Side-chain changes in a minibinder against a bacterial PDZ domain-containing protein

The target is a PDZ domain-containing protein from Alphaproteobacteria.

Target sequence: MAAVGGGILLLHTGPPKTPPAPPRDRLGILSAPPEASARAGGVLISKVRRGGPASSAGLMTGDVVVEFAGERTQRREDLLRVIAATPPGSFVPISYRRRDETLLTVMRLP

Starting binder sequence: MPRQQRRRYKKYLIREIRELARRSNIRLGERLRDLAADGDEDADEDAIRMFEAMLAYLLRRLA

Predicted structure:
């Protein structure tokens, strides 16, 4: 049996009571569905978690992320890929559109 | 870096960032404008690294 050598996967004494922040969204945002983001030309933010990294960087619902860490983000998958490739603790420039303006902020990536 | 030198460097970074942003037709978000407008003589290391990252981005954008 292949599982015999894996006996070191011993239980933890108990799971944390509250769920941790979701790992898929380290920035503290929800993005709009792919169709809406495609029409916007980037990753459209549908929600910003209060107190999260995106909120601290000044991002808001309705913003469209067009570049992250210097990489173009056309779709949610692009953004997730760049986040995964960026070391934690990095200071990351973010270019976004709000109304008819292009704006820049910088975020410390957790 | 000594404190006085950090303050001069912060001012230099902010001045360059504002000029490059203007030439790139990109505006600073409110958070960065607030940090840049803070005339506090003490520049913490995180703020300087944020300005450096922004400057590096803007230089690449213009290249």
């Amino acid at each position: 049996m292949a599982a015999v050598g894996g006996g070191i996967l011993l239980l933890h004494t108990g799971p944390p009571k509250t769920p941790p922040a979701p790992p898929r969204d380290r920035l503290g945002i929800l993005s709009a569905p792919p169709e809406a983001s495609a029409r916007a030309g980037g990753v459209l933010i549908s929600k910003v978690r209060r107190g999260g990294p995106a909120s601290s960087a000044g991002l808001m619902t309705g913003d469209v992320v067009v570049e992250f860490a210097g990489e173009r983000t056309q779709r949610r998958e692009d953004l997730l890929r760049v986040i995964a490739a960026t070391p934690p603790g990095s200071f990351v420039p973010i270019s976004y559109r709000r109304r008819d303006e292009t704006l820049l902020t910088v975020m410390r990536l957790p | 870096m000594p404190r006085q030198q950090r303050r001069r460097y912060k001012k230099y970074l902010i001045r360059e960032i504002r000029e490059l942003a203007r030439r790139s037709n990109i505006r600073l978000g409110e958070r960065l404008r607030d940090l840049a407008a803070d005339g506090d003589e003490d520049a913490d290391e995180d703020a300087i690294r944020m300005f450096e990252a922004m400057l590096a981005y803007l230089l690449r954008r213009l290249a």

All structures and outcomes described here come from computational prediction, not from measurement.

The first design changes binder Met50 to Val and Met54 to Arg. Both methionines lie in the third helix, Met50 against the target's Phe91 and Val106, and Met54 against its Leu104 and Val106. The pair is expected to reduce affinity greatly, and the starting design remains the incumbent. No reliable binding arrangement emerges. A charged arginine on this nonpolar patch is a plausible cause, though the valine may contribute.

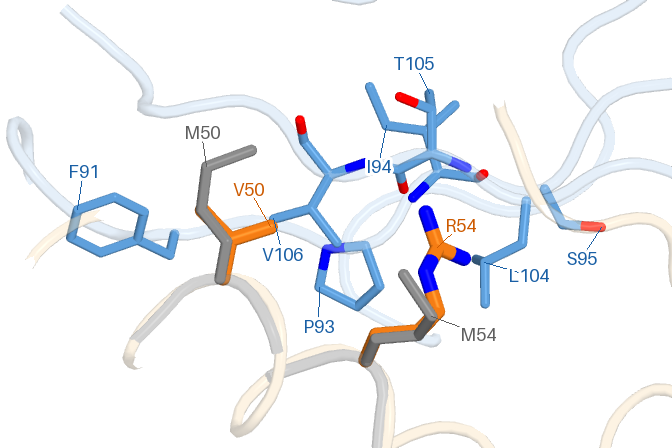
Met50 to Val and Met54 to Arg, overlaid on the earlier pose near target Phe91, Leu104 and Val106, with old side chains gray, new ones orange and target residues blue. The close-ups each come from a single predicted structure, whose polar contacts are dashed; the text follows the consensus of the predictions, so the two can differ.

The next design changes Gly29 to Ser and Arg49 to Met. Gly29, in a binder loop, forms a main-chain hydrogen bond with the target's Leu104, while Arg49, in the third helix, rests on its Phe91. The result is a predicted gain, and this design becomes the incumbent. Ser29 keeps the main-chain bond and also touches and hydrogen-bonds to target Thr105, while Met49 stays on Phe91. Binder Arg27 loses its salt bridge to target Glu101. A small hydroxyl suits a neighboring threonine and methionine suits an aromatic ring, so either change could be responsible.

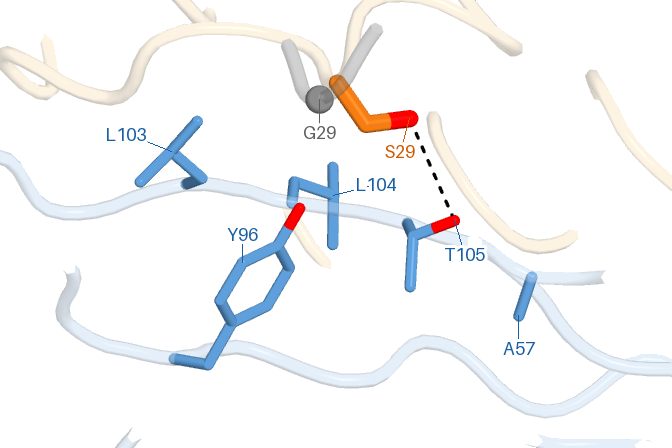
Gly29 to Ser, beside target Leu104 and Thr105.

Binder Ser24, in the first helix, has no lasting target contact, and Ala53, in the third, meets the target's Phe91. Changing Ser24 to Ala and Ala53 to Pro is computed to be favorable, and both are carried forward. Ala24 remains off the interface and Pro53 lies against Phe91. The Arg27 salt bridge returns, while Ser29 loses its bond to Thr105. Proline often disturbs helices, but its ring may fit the aromatic surface well here; the contacts do not settle which change matters.

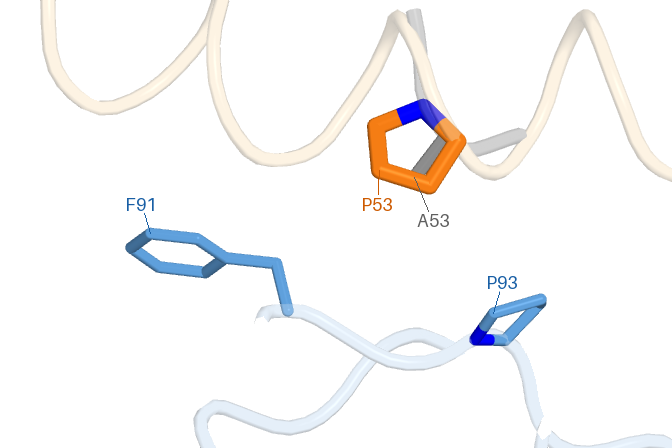
Ala53 to Pro, near target Phe91 and Pro93.

Met49 to Leu and Arg60 to Leu alter third-helix residues that respectively contact the target's Phe91 and graze its Gly70. Predicted affinity is essentially unchanged, so the incumbent stands. Leu49 takes over the Phe91 contact, and Leu60 has no stable partner. Either nonpolar side chain appears to serve at position 49.

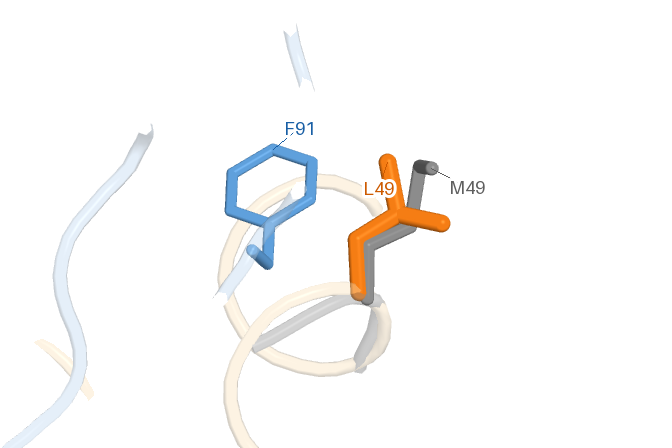
Met49 to Leu, beside target Phe91.

Another design changes Ser29 to Tyr and Met54 to Phe. The serine bonds through its backbone to target Leu104 and touches Thr105, and the methionine covers target Leu104 and Val106. A large loss is predicted, and neither change is kept. The complex cannot be modelled with confidence. Both sites lie close against the target's strand, so either aromatic ring may be too bulky.

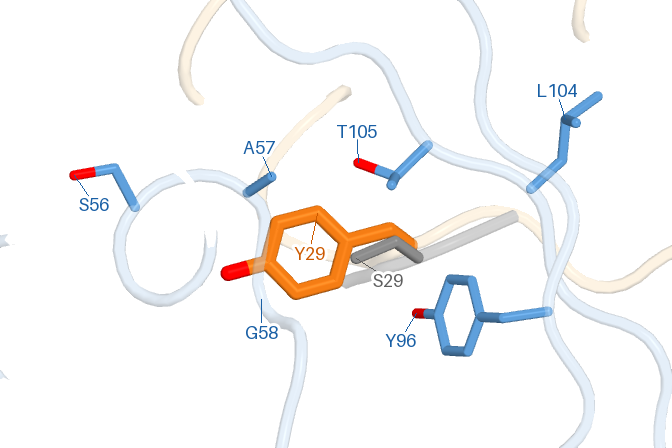
Ser29 to Tyr, near target Leu104 and Thr105.

Met50 to Phe is paired with Tyr57 to Leu. Binder Met50 touches the target's Phe91 and Val106, while Tyr57, further along the helix, hydrogen-bonds to its Glu67 and lies against Glu67, Gly70, Pro93 and Leu104. This combination is expected to hurt considerably and is set aside. Phe50 retains the methionine's partners, but Leu57 reaches only Pro93 and Leu104. Losing the tyrosine's hydroxyl and broad ring is the likelier cause, although crowding by Phe50 is possible.

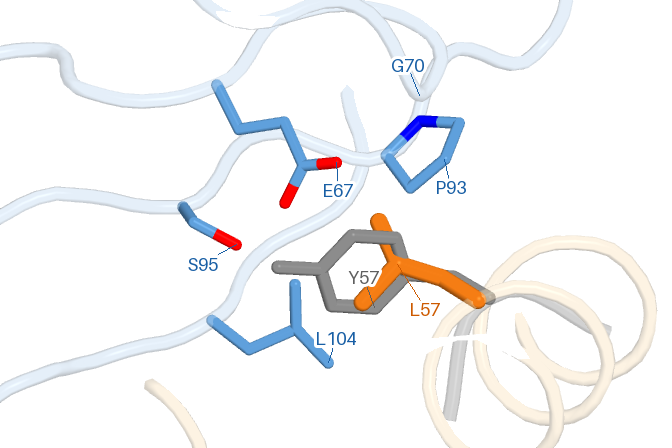
Tyr57 to Leu, among target Glu67, Gly70, Pro93 and Leu104.

The following design changes Tyr57 to Gln, replacing the same ring and hydroxyl, and Leu32 to Tyr, in the second helix, where the leucine brushes the target's Leu104 and Val106. It is computed to be unfavorable, and the incumbent stays. Gln57 preserves the Glu67 hydrogen bond and the Pro93 contact but loses Gly70 and Leu104, and Tyr32 finds no lasting partner. The hydrogen bond alone may be insufficient at position 57, though the lost leucine confounds the comparison.

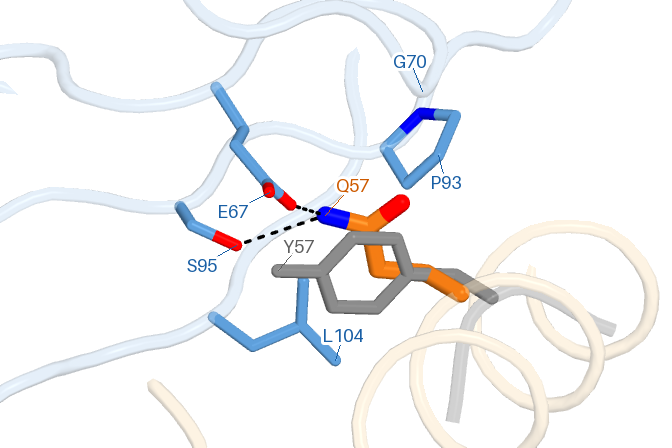
Tyr57 to Gln, near target Glu67, Pro93 and Leu104.

Next come Met54 to Val and Leu59 to Gln. Binder Met54 sits on the target's Leu104 and Val106, whereas Leu59 lies away from the interface. The pair is expected to enhance affinity and makes the new incumbent. Val54 holds both contacts, and Gln59 remains clear of the target. Binder Ser29 now hydrogen-bonds to Thr105 and gains a bond to the Leu104 backbone, and binder Leu32 settles onto Leu104. The compact valine may let the surfaces fit more closely, but a contribution from the glutamine cannot be excluded.

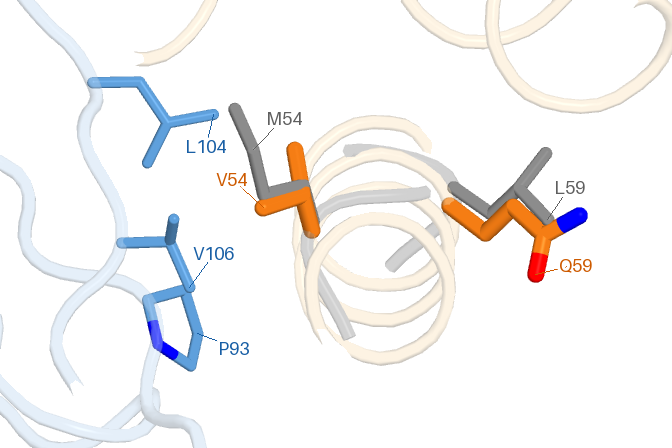
Met54 to Val and Leu59 to Gln, shown with target Pro93, Leu104 and Val106.

Binder Leu28, in the loop, only skims target Leu104, while Arg31, in the second helix, touches target Ala57 and hydrogen-bonds to the backbone of Val106. Changing Leu28 to Tyr and Arg31 to Leu brings a large predicted loss, and the design is dropped. Tyr28 makes only glancing contact with target Leu103 and Leu104, Leu31 keeps Ala57 without the hydrogen bond, and binder Arg27 leaves Leu103. These modest shifts hardly explain the outcome; the tyrosine may disturb the loop's shape.

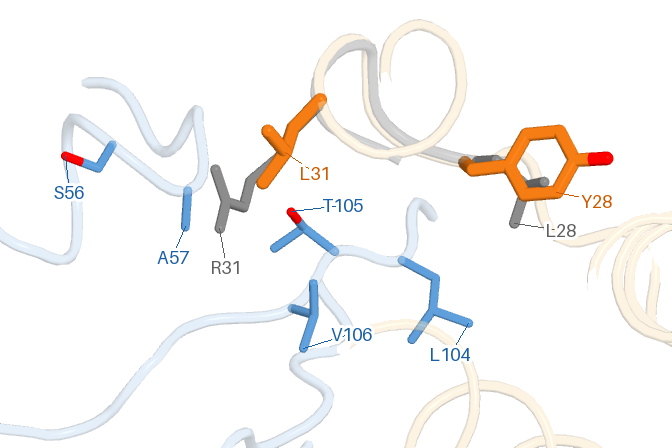
Leu28 to Tyr and Arg31 to Leu, near target Ala57, Leu104 and Val106.

Arg31 to Trp replaces the same arginine, together with Leu32 to Phe, whose leucine now spans the target's Leu104, Thr105 and Val106. The design is computed to be strongly unfavorable and is not retained. Trp31 lies against target Ser56 and Ala57, but Phe32 loses all sustained contact. As with tyrosine, an aromatic ring at position 32 seems unable to take the leucine's place, though the tryptophan may add to the cost.

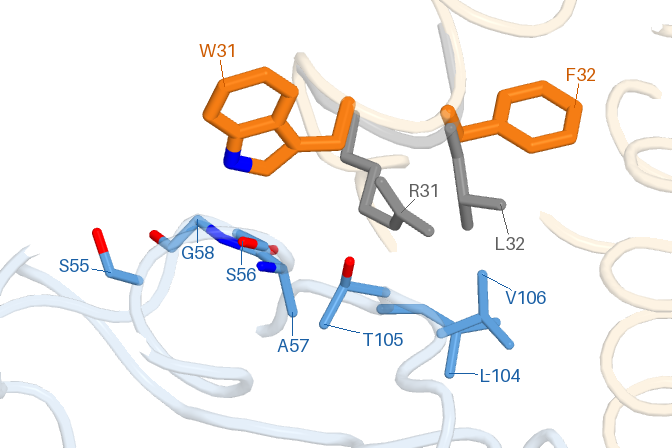
Arg31 to Trp and Leu32 to Phe, near target Ser56, Ala57 and Leu104 to Val106.

Arg31 to Pro and Met50 to Ala shorten two binder side chains, the first touching target Ala57 and bonding to Val106, the second touching Phe91 and Val106. The predicted effect is neutral, leaving the incumbent in place. Pro31 meets target Ala57 and Gly58, and Ala50 still reaches both of the methionine's partners. Neither the arginine's hydrogen bond nor the methionine's length appears essential, which points toward Tyr28 and Phe32 in the two preceding losses.

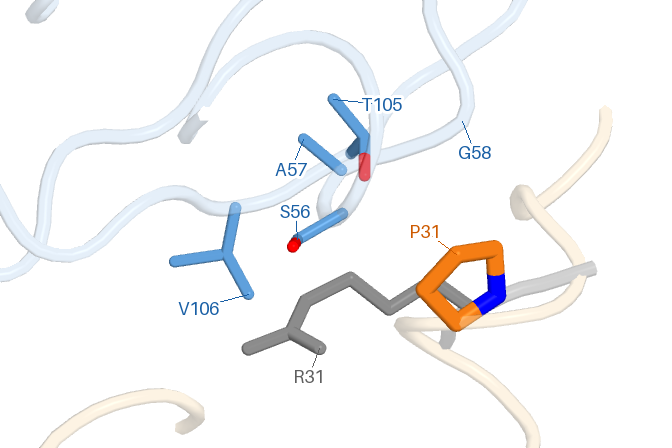
Arg31 to Pro, beside target Ala57 and Gly58.

A further design combines Pro53 to Ala with Leu58 to His. In the binder's third helix, the proline contacts target Phe91 and the leucine contacts target Leu104. Affinity is expected to fall sharply, so the incumbent is kept. Ala53 still touches Phe91, but His58 leaves the target, and binder Val54 and Tyr57 also lose Leu104. The polar histidine probably breaks up the nonpolar cluster around that residue, with the reversal at position 53 perhaps contributing.

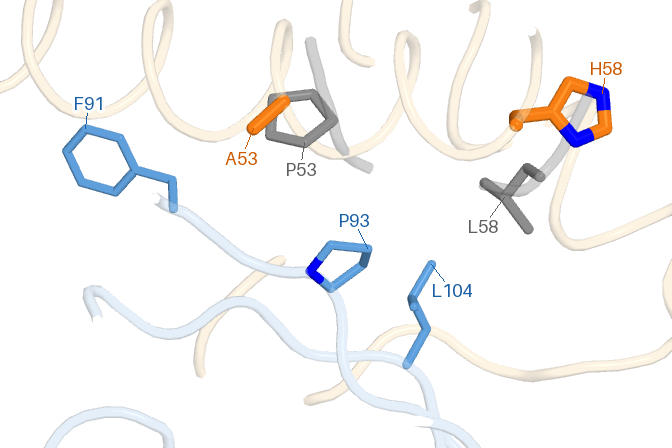
Pro53 to Ala and Leu58 to His, with target Phe91, Pro93 and Leu104.

Ser29 to Pro and Arg60 to Ser replace a binder serine that hydrogen-bonds to the target's Leu104 backbone and Thr105, and an arginine that grazes its Gly70. The outcome is a large predicted loss, and both are discarded. Pro29 touches Leu104 but forms none of those bonds, Ser60 is out of contact, and binder Leu32 slips off Leu104 and Val106. Proline lacks a backbone NH and so probably interrupts the pairing with the target's strand. The earlier tolerance of leucine at position 60 supports this reading.

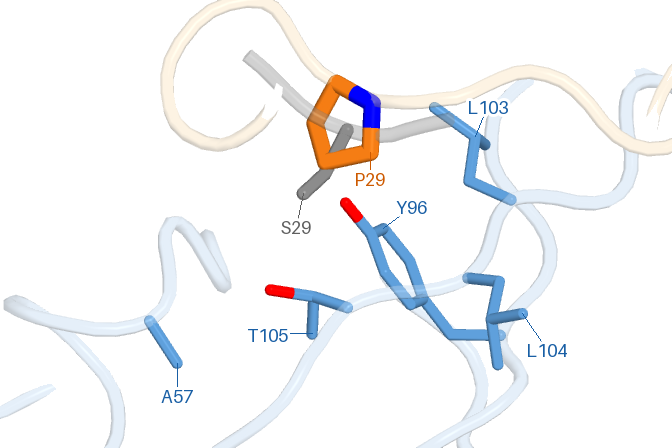
Ser29 to Pro, beside target Leu104 and Thr105.

Two adjacent loop residues change next, Ile26 to Asn and Arg27 to Tyr. The isoleucine lies along the target's Thr102, Leu103 and Leu104. The arginine touches target Leu103, forms a salt bridge with Glu101 and pairs its backbone with Thr102 and Leu104. The changes are expected to hurt badly and are not adopted. The prediction yields no dependable complex. A polar asparagine in place of the isoleucine could unseat the loop, as could the tyrosine ring.

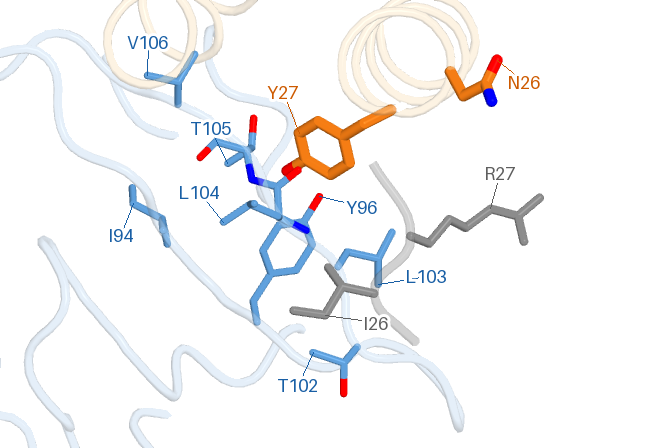
Ile26 to Asn and Arg27 to Tyr, overlaid on the earlier pose near target Thr102, Leu103 and Leu104.

Arg31 to Ala and Val54 to Ala trim the binder's contacts with target Ala57 and Val106, and with Leu104 and Val106, respectively. Computed affinity stays about level, and the incumbent holds. Ala31 lightly touches target Ser56, Ala57 and Thr105, and Ala54 only brushes the valine's partners. Position 54 seems to tolerate a small side chain even at the price of less contact.

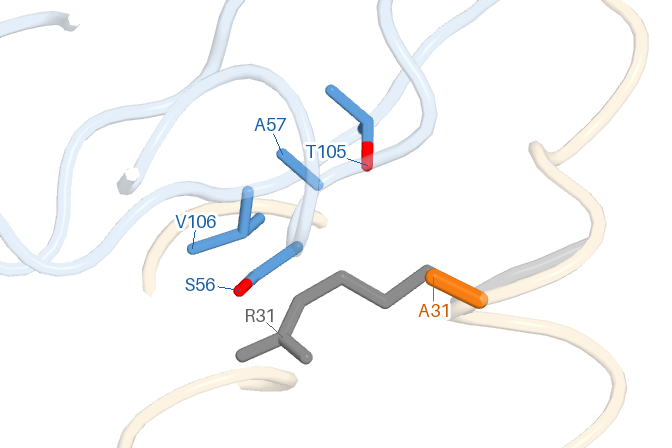
Arg31 to Ala, near target Ser56, Ala57 and Thr105.

Val54 to Lys accompanies Leu58 to Val. Both original binder residues rest on the target's Leu104, and Val54 also on its Val106. The pair is computed to be highly unfavorable and is not carried forward. No trustworthy binding mode is found. As with arginine, a long charged side chain at position 54 probably suits this nonpolar surface poorly, although shortening Leu58 may also cost contact.

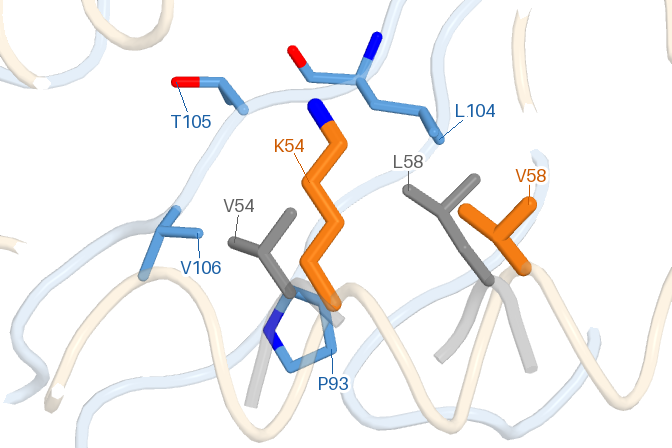
Val54 to Lys and Leu58 to Val, near target Leu104 and Val106.

Arg31 to Ile is combined with Arg61 to Leu. Binder Arg31 has its contacts with target Ala57 and Val106, and Arg61, in the third helix, only skims target Ser95. No appreciable change in affinity is predicted, and the incumbent remains. Ile31 meets target Ser56 and Ala57, while Leu61 has no lasting contact. Neither positive charge appears necessary.

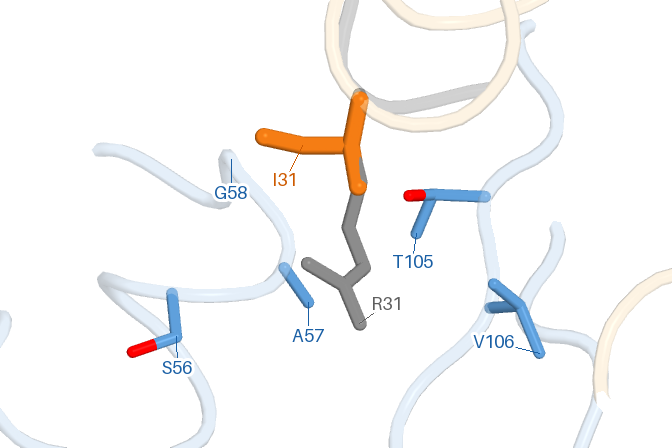
Arg31 to Ile, beside target Ser56 and Ala57.

Arg27 to Gln and Arg60 to Lys alter the binder's salt-bridge partner for target Glu101 and its light contact with Gly70. The design is expected neither to help nor to hurt, and is not adopted. Gln27 loses the salt bridge but still touches Glu101 and Leu103 and keeps the backbone bonds to Thr102 and Leu104; Lys60 still grazes Gly70. The main chain at position 27 seems to matter more than the charge.

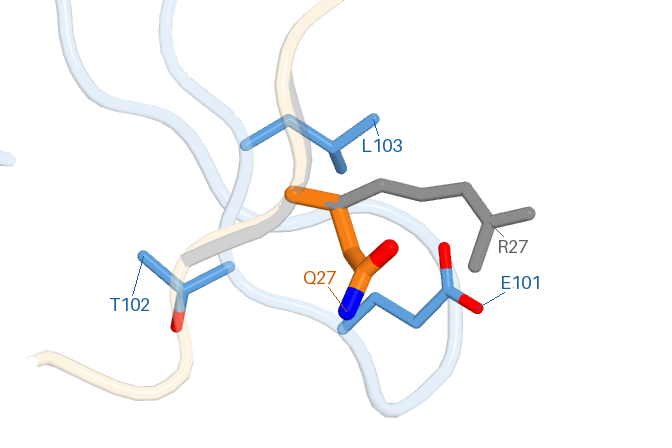
Arg27 to Gln, with target Glu101, Thr102 and Leu103.

Arg27 to Lys, at that same salt bridge, is paired with Met50 to Glu, where the methionine meets the target's Phe91 and Val106. The computed result is a tie, and the incumbent stays. Lys27 preserves the salt bridge and backbone bonds, and Glu50 keeps both contacts. Its methylene groups may supply the nonpolar contact while its charge stays near solvent.

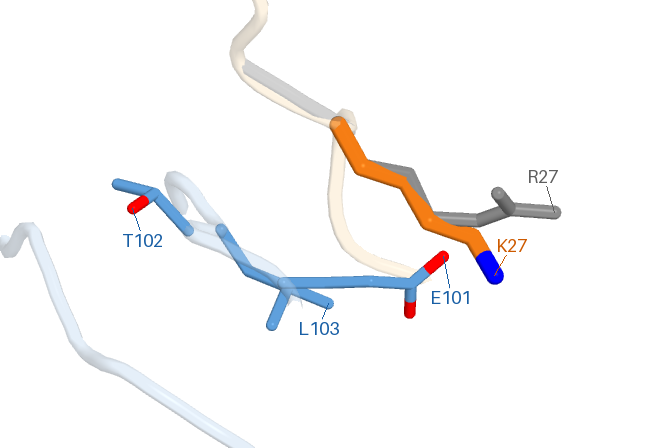
Arg27 to Lys, with target Glu101, Thr102 and Leu103.

The best design overall carries Ser24 to Ala, Gly29 to Ser, Arg49 to Met, Ala53 to Pro, Met54 to Val and Leu59 to Gln. Its interface is modelled with confidence, and its predicted affinity is far better than that of the starting design.

Final binder sequence: MPRQQRRRYKKYLIREIRELARRANIRLSERLRDLAADGDEDADEDAIMMFEPVLAYLQRRLA

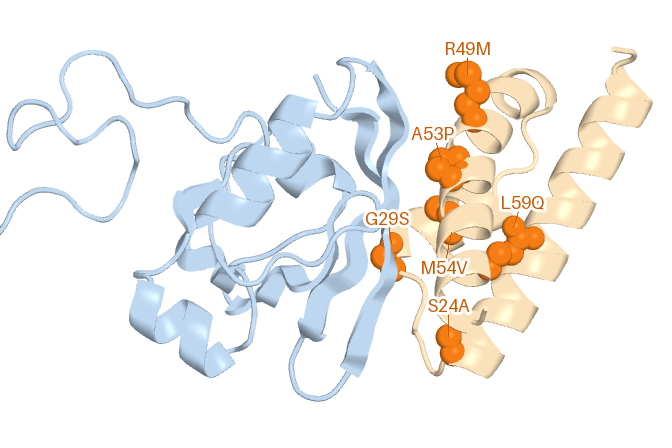
The final complex, with the target pale blue, the binder pale orange and the side chains that differ from the start as orange spheres.

The predictions favor a binder that pairs its loop with the target's strand from Thr102 to Thr105 and covers the nonpolar surface formed by target Phe91, Pro93, Leu104 and Val106. In the binder's loop, they favor Ile26, backbone hydrogen bonding at positions 27 and 29, and a small serine at 29. Position 27 accepts arginine, lysine or glutamine. In the helices, they favor leucine at 32 and 58, methionine or leucine at 49, proline at 53, valine or alanine at 54, and tyrosine at 57, which combines a broad ring with a hydrogen bond to target Glu67. Positions 31, 50, 60 and 61 each accept some quite different side chains.

Because changes came in pairs, the warnings are inferences. The predictions disfavor charged or aromatic residues at binder position 54, proline or tyrosine at 29, aromatic rings at 28 and 32, polar replacements for Ile26 or Leu58, and removal of the Tyr57 ring.